The target is bacterial SsrA-binding protein.

Target sequence: MKIFNRRAKHDYFLLESIEAGIALTGNEAKSLLLGRAELGSSFVRIRDGEAWLVGVNIPPHGGIQGHDPLRLRKLLLNKEEITSLETKMKQQKLTLVPVSLYNKGRLIKAKLALARGKRQFEKREAKRRKDLDREAEIALKDR

Starting nanobody, numbered sequentially along the chain: EVQLVESGGGVVQPGGSLRLSCVASRILVSENIMAWYRQTPGNQRDWLATIYPNGILLYADSVKGRFTVSRDNAKNTVYLQMNSLRPEDTALYYCRDVTDNYWGQGTLVTVSS

A model of the two together, with the target as the first chain:
């Protein structure tokens, strides 16, 4: 099984890549093995030393209730890898995006790439606004 | 800081239609992954539909063919058109900004005879 982010090369200049594991539920793993996921506009967010896969839609297998196809999913990377990625993202103003999901034996892996947006000004402006809003909210709470 | 305000809920008979609106502030609906969920008392929120910035639309099987998600970027609004409504569609309907993980307060839809 291999699922591609068909929008990645259209939206980004893709730079170096790294392989990561994904913390999945059993139901999510079943859907992925059937090739069922949408990766467009998804990205990786690093927060508090953890890497999270955001915006990947994995539909439920078998119509189970309570499944959230947009659940945040932890990426399995060691601390050194997460620190290195976060440093490069900050210093070089890059994002981190999933390029593909695939099985490697019984495990499901993600190929992640550091990426520079082809329309970076629009994306940077939106992110900058969100970051400023978050920082202002935190400062108000600390009063 | 992000505000999502749902509207358009109400009481409708089975087979009827409603259109829900979600007006966003401090984000652009055209740049964020936006989704609709619903919730009945005592249950977790159920995902219904997603609209991606690139225009891709995804639907839960339970609503596919009956519900349509769309957006109007000029009004910064996401819509959920609900057709062929059934009593089991009775719920509180939420708009979600998936990208930043913000939720609206919900709008109530009641489908009854």

All structures and binding outcomes here are predictions from computer-built interfaces, not measurements.

Introduce Y52W+V98M+Y102E and what you get is a large decline in predicted binding. In the starting binder, Tyr52 of CDR2 hydrogen-bonds to the backbone of target Gly55 and Asn57. In CDR3, Val98 rests on target Leu70, and the binder's Tyr102 has no stable partner. The variant cannot be placed reliably, so the cause is unclear, and the starting sequence remains the working design.

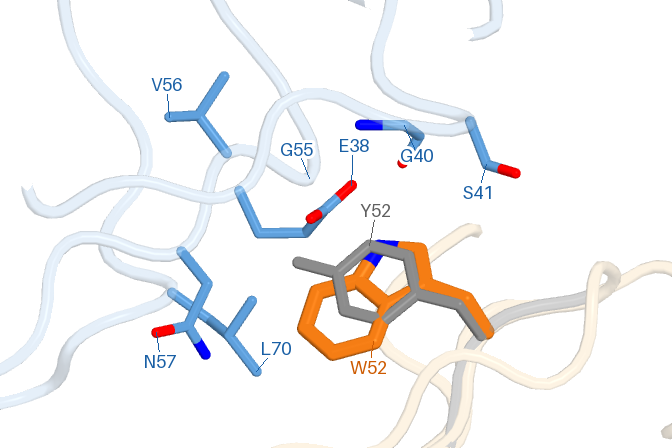
Y52W overlaid on the earlier pose near target Gly55 and Asn57, with the old side chain gray, the new one orange and target residues blue. These views use one predicted model apiece and draw its polar contacts as dashes; the text goes by what most predictions agree on, which may be fewer bonds.

With N32E+N54D, the binder is predicted to hold the target far more loosely. Its Asn32 in CDR1 makes no lasting contact, and its Asn54 in CDR2 only grazes target Arg7 and Ser41. No dependable pose emerges, and those sparse contacts do not explain the cost of adding two acids. Neither is kept.

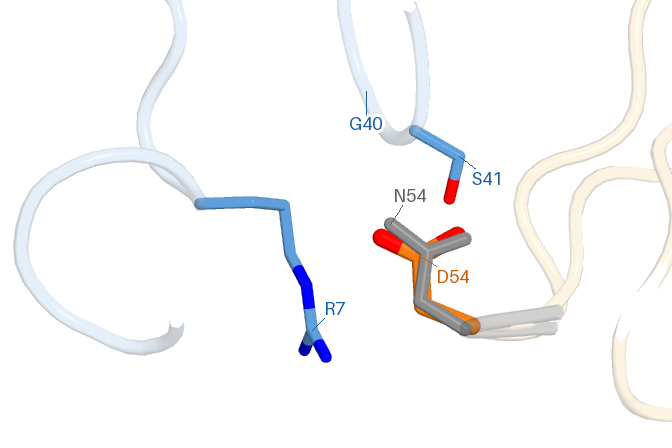
N54D beside target Arg7, Gly40 and Ser41.

The P53I+N54Q variant should bind more tightly than the working design. In CDR2, Pro53 lies against target Ser41, whereas Ile53 brushes target Phe43; binder position 54 touches Ser41 lightly either way. The pose shifts, moving binder Ile33 in CDR1 from target Ser41 and Gly55 onto Phe43. Binder Tyr52 trades target Glu38 for Ser41, and framework Gln44 reaches target Gly66. Better hydrophobic cover of the Phe43 ring may explain the gain. Both replacements are carried forward.

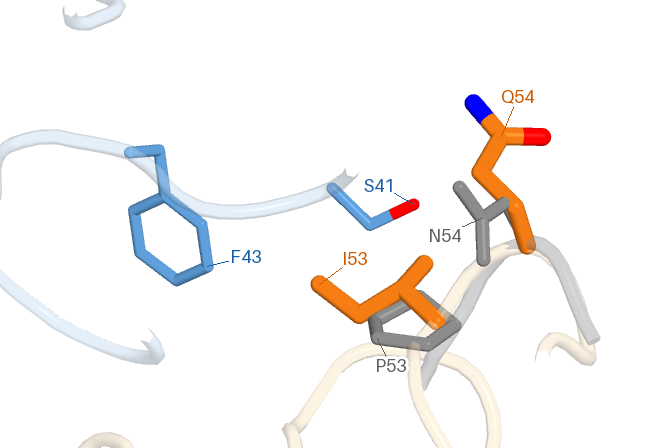
P53I+N54Q near target Ser41 and Phe43, with the old binder overlaid on the new pose.

Introduce Y102K and predicted binding improves. The binder's Tyr102 only skims target Arg47, and the lysine finds no regular partner. The gain belongs to this one replacement, although the contacts do not account for it. Lys102 joins the working design.

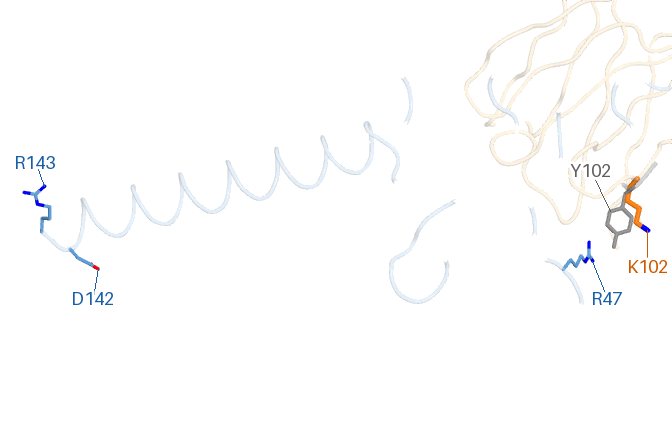
Y102K with target Arg47, Asp142 and Arg143.

As for T50E+I53L, this design is modelled as binding far more loosely. In the working design, CDR2 residues Thr50 and Ile53 sit against target Leu70 and Phe43, respectively. The variant has no trustworthy pose. Burying a carboxylate against a leucine is a plausible penalty, though the reshaped side chain at binder position 53 could also contribute. Both replacements are dropped.

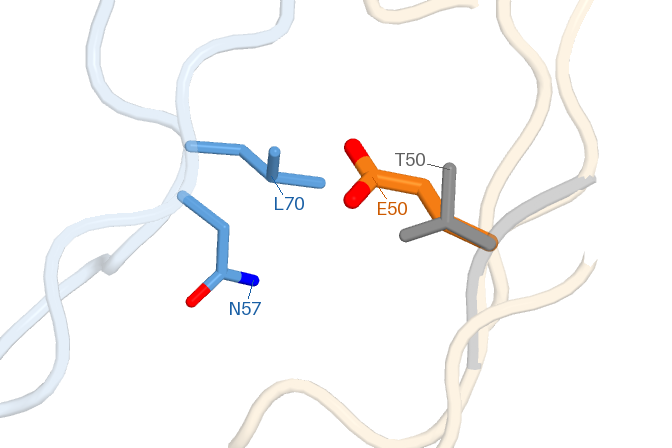
T50E overlaid on the earlier pose beside target Asn57 and Leu70.

The T50S+Y52S+T99I variant should bind much less tightly than the working design, and is set aside. Binder Ser50, a methyl group short of threonine, hardly reaches target Leu70. Binder Ser52 still meets target Ser41 but loses the tyrosine's packing and backbone hydrogen bond at Gly55. In CDR3, Ile99 preserves Thr99's contacts with target Phe43 and Arg45, including a backbone hydrogen bond, so the two serines are the likelier cause.

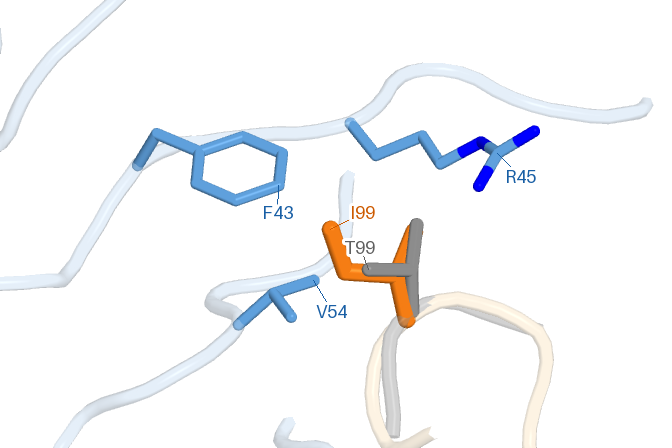
T99I among target Phe43, Arg45 and Val54.

Introduce Y52F+I53F+I56V and the result is a steep fall in predicted binding. Lacking the tyrosine hydroxyl, binder Phe52 loses the hydrogen bond and packing with target Gly55. Binder Phe53 lies on target Ser41 instead of Phe43, and CDR2's Val56 gives up the isoleucine's contact with target Arg7. The pose also moves, parting binder Ile33 from target Phe43 and framework Trp47 from target Leu70. The damage appears spread across the interface, and nothing is retained.

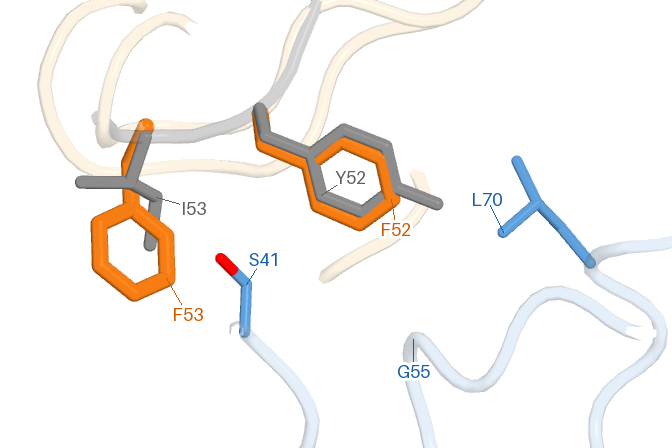
Y52F+I53F near target Ser41, Gly55 and Leu70, with the old binder overlaid on the new pose.

With Y52T+V98T+D100S, the expected hold on the target is far looser. The working design uses Tyr52 to bond to target Gly55, Val98 to cover target Leu70, and CDR3's Asp100 to form salt bridges with target Arg45 and Arg47. Small polar residues at all three sites probably remove too much at once, but there is no reliable pose to confirm this. The design is discarded.

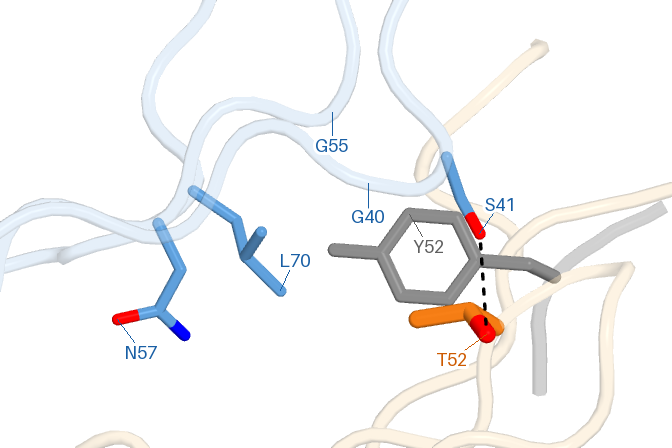
Y52T with target Ser41, Gly55 and Asn57.

The Y52F+I56L variant should bind far less tightly than the working design, which stays in place. Both new side chains settle on target Glu38, leaving Ser41, Gly55 and Arg7. As the binder shifts, its Ile33 slides from target Phe43 back to Ser41 and Gly55, and its framework loses contacts with target Gly66 and Leu70. Both Phe52 designs lose the bond to Gly55 and change pose, suggesting that the tyrosine hydroxyl helps hold the binder in register.

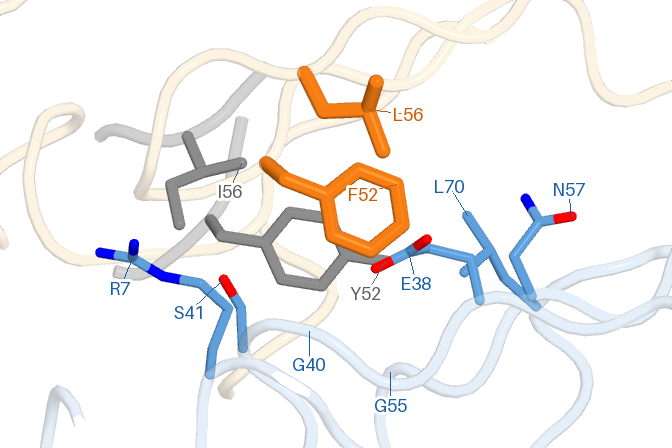
Y52F+I56L with target Arg7, Glu38, Ser41 and Gly55.

Introduce I56V+L58N+D100Y and what you get is an improvement in predicted binding. CDR2 contacts become lighter: Val56 leaves target Arg7 and just grazes Ser41, while binder Asn58 keeps only a faint touch on target Asn57, where leucine covers Glu38 and Asn57. In CDR3, Tyr100 exchanges the aspartate's salt bridges for packing against target Arg45. An aromatic ring can lie along an arginine without the cost of stripping water from a carboxylate, which may help, though no replacement is isolated. All three enter the working design.

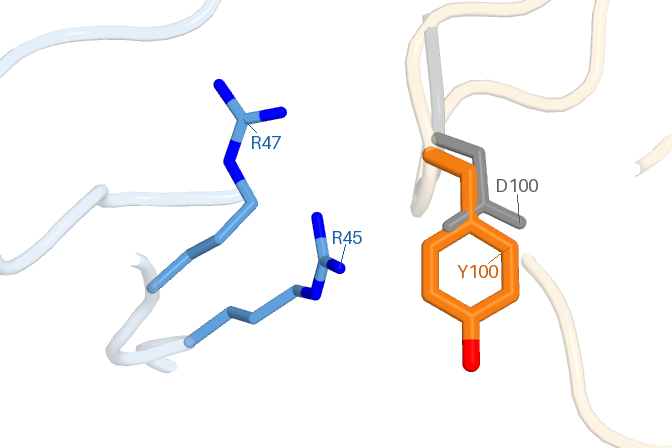
D100Y beside target Arg45 and Arg47.

For N58D+V98N+Y100H, the prediction is much looser binding. The binder's Asn58 is marginal to the interface, but its Val98 and Tyr100 lean on target Leu70 and Arg45, respectively. No convincing pose is found. A polar amide facing leucine and a smaller ring facing arginine could both weaken the packing. The working design is unchanged.

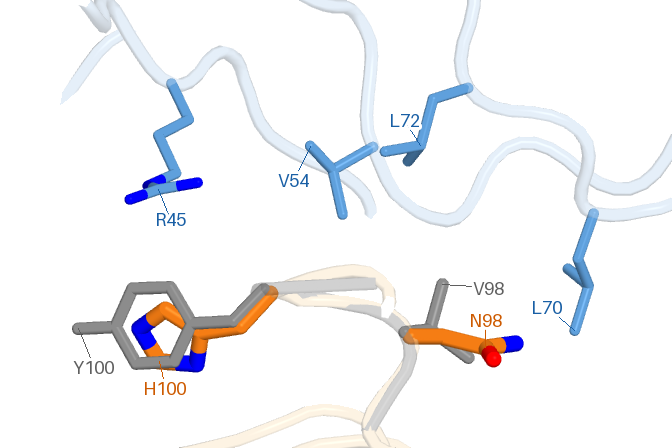
V98N+Y100H overlaid on the earlier pose near target Arg45 and Leu70.

The T50M+Y52T+T99E variant should bind much less tightly than the working design, and is not adopted. Binder Met50 still meets target Leu70, and binder Glu99 gains salt bridges to target Arg45 and Arg47. However, Thr99's backbone hydrogen bond and its contact with target Phe43 disappear, and binder Thr52 fails to reach target Gly55. The binder's Tyr100 also moves from Arg45 to Arg47, and its Asn101 leaves target Leu72. New charge pairs apparently cannot repay these losses.

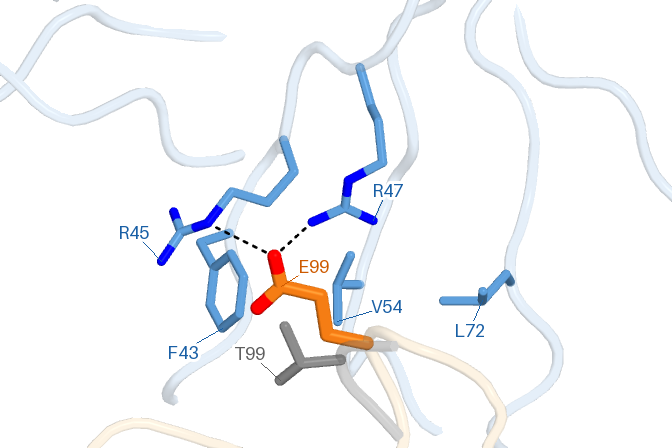
T99E near target Phe43, Arg45 and Arg47, with the old binder overlaid on the new pose.

Introduce R96A and computed binding declines. Arg96, at the base of CDR3, forms a salt bridge with target Asp68; alanine makes no lasting contact, and the pose shifts. Because this replacement comes alone, it points directly to the value of the arginine, most likely through that charge pair. Arg96 stays.

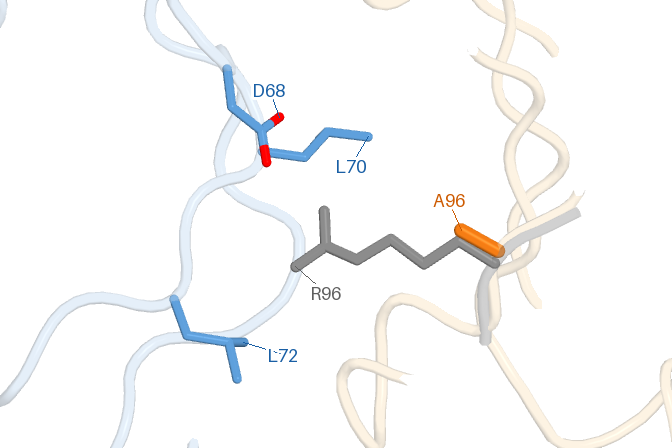
R96A with target Asp68, Leu70 and Leu72.

With N101D, the binder is expected to hold the target about as well as the working design does. Either side chain at this CDR3 position rests on target Leu72, so their shared shape seems to matter more than their difference in charge. The working design keeps Asn101.

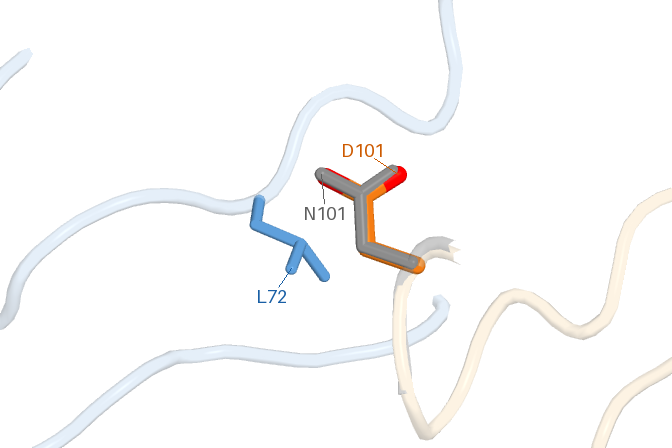
N101D beside target Leu72.

The Y100I+N101I variant should bind far less tightly than the working design. It replaces the binder's ring against target Arg45 and its small amide against target Leu72, and yields no credible pose. Adjacent beta-branched residues may distort CDR3, or the ring may simply be missed. Added hydrophobicity is evidently not enough, and neither replacement is kept.

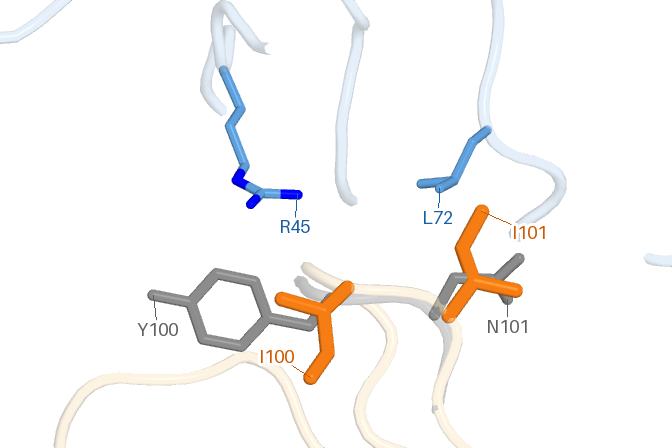
Y100I+N101I overlaid on the earlier pose near target Arg45 and Leu72.

Introduce T50R+V98Y+T99K and predicted binding drops sharply. The binder's compact Thr50 and Val98 share target Leu70, while its Thr99 lies on target Phe43 and makes a backbone hydrogen bond with Arg45. The variant cannot be positioned with confidence. Larger side chains could crowd Leu70, and the lysine could be repelled by the target's nearby arginines. The working design stands.

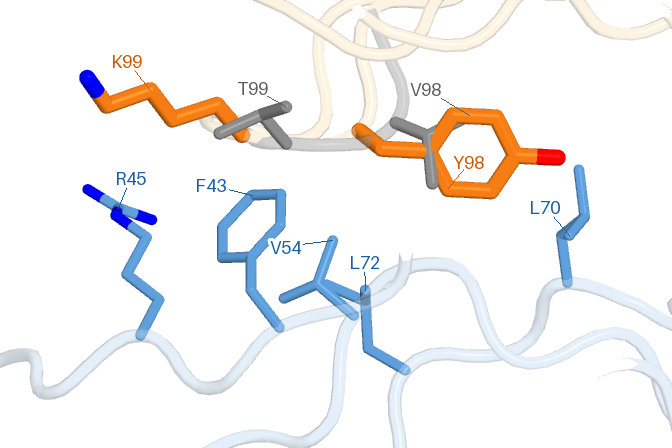
V98Y+T99K overlaid on the earlier pose near target Phe43, Arg45 and Leu70.

As for I33T+R96N+T99R, this design is predicted to bind far more loosely, and is dropped. It alters binder Ile33, which covers target Phe43 and Val54, and binder Thr99, which also meets Phe43, and it removes the arginine paired with target Asp68. With no reliable pose, the combined loss of hydrophobic packing and a salt bridge is only a likely explanation.

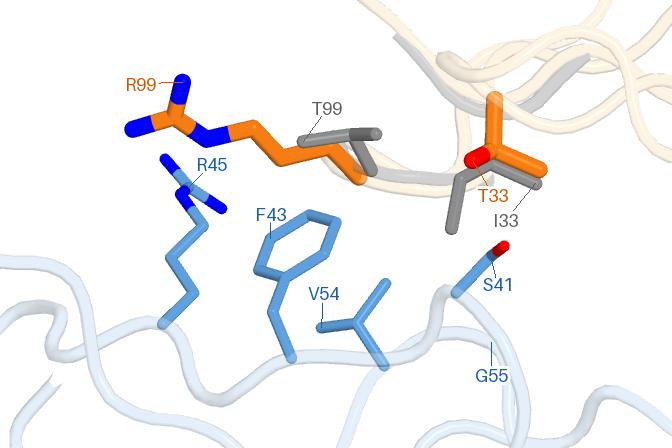
I33T+T99R overlaid on the earlier pose near target Phe43, Arg45 and Val54.

The best design overall carries P53I+N54Q+I56V+L58N+D100Y+Y102K. It is predicted to bind far better than the starting nanobody, through a confidently modelled interface.

Final sequence: EVQLVESGGGVVQPGGSLRLSCVASRILVSENIMAWYRQTPGNQRDWLATIYIQGVLNYADSVKGRFTVSRDNAKNTVYLQMNSLRPEDTALYYCRDVTYNKWGQGTLVTVSS

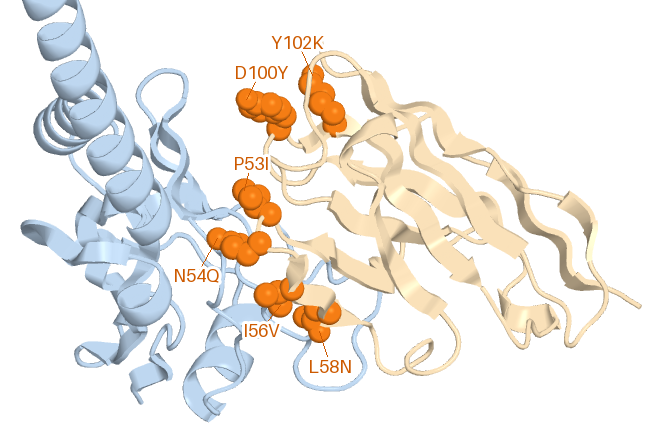
The whole final complex, with the target pale blue, the binder pale orange and side chains that differ from the start as orange spheres.

The predictions favor a binder that covers two hydrophobic spots on the target. On the strands, target Phe43 takes the binder's aliphatic Ile33 and Ile53 together with Thr99. On a loop, target Leu70 takes the binder's compact Thr50 and Val98, backed by framework Trp47. Polar contacts appear to fix this arrangement: binder Tyr52 bonds to the backbone of target Gly55, binder Gln54 to target Ser41, and binder Arg96 and Tyr37 to target Asp68. The favored binder also offers tyrosine at its position 100 to target Arg45, and asparagine or aspartate at 101 to target Leu72. Lysine is preferred over tyrosine at binder position 102 without an evident contact, and light contact suffices at 56 and 58.

The predictions argue against removing the binder's Arg96 or replacing its Tyr52, even with phenylalanine. They also disfavor bulky or charged residues at binder position 50, polar or large ones at 98, and charged ones at 99. Apart from Arg96, these cautions rest on combined replacements, so each position's share is uncertain. Salt bridges to the target's Arg45 and Arg47 appear dispensable, and not worth the loss of packing or backbone hydrogen bonds.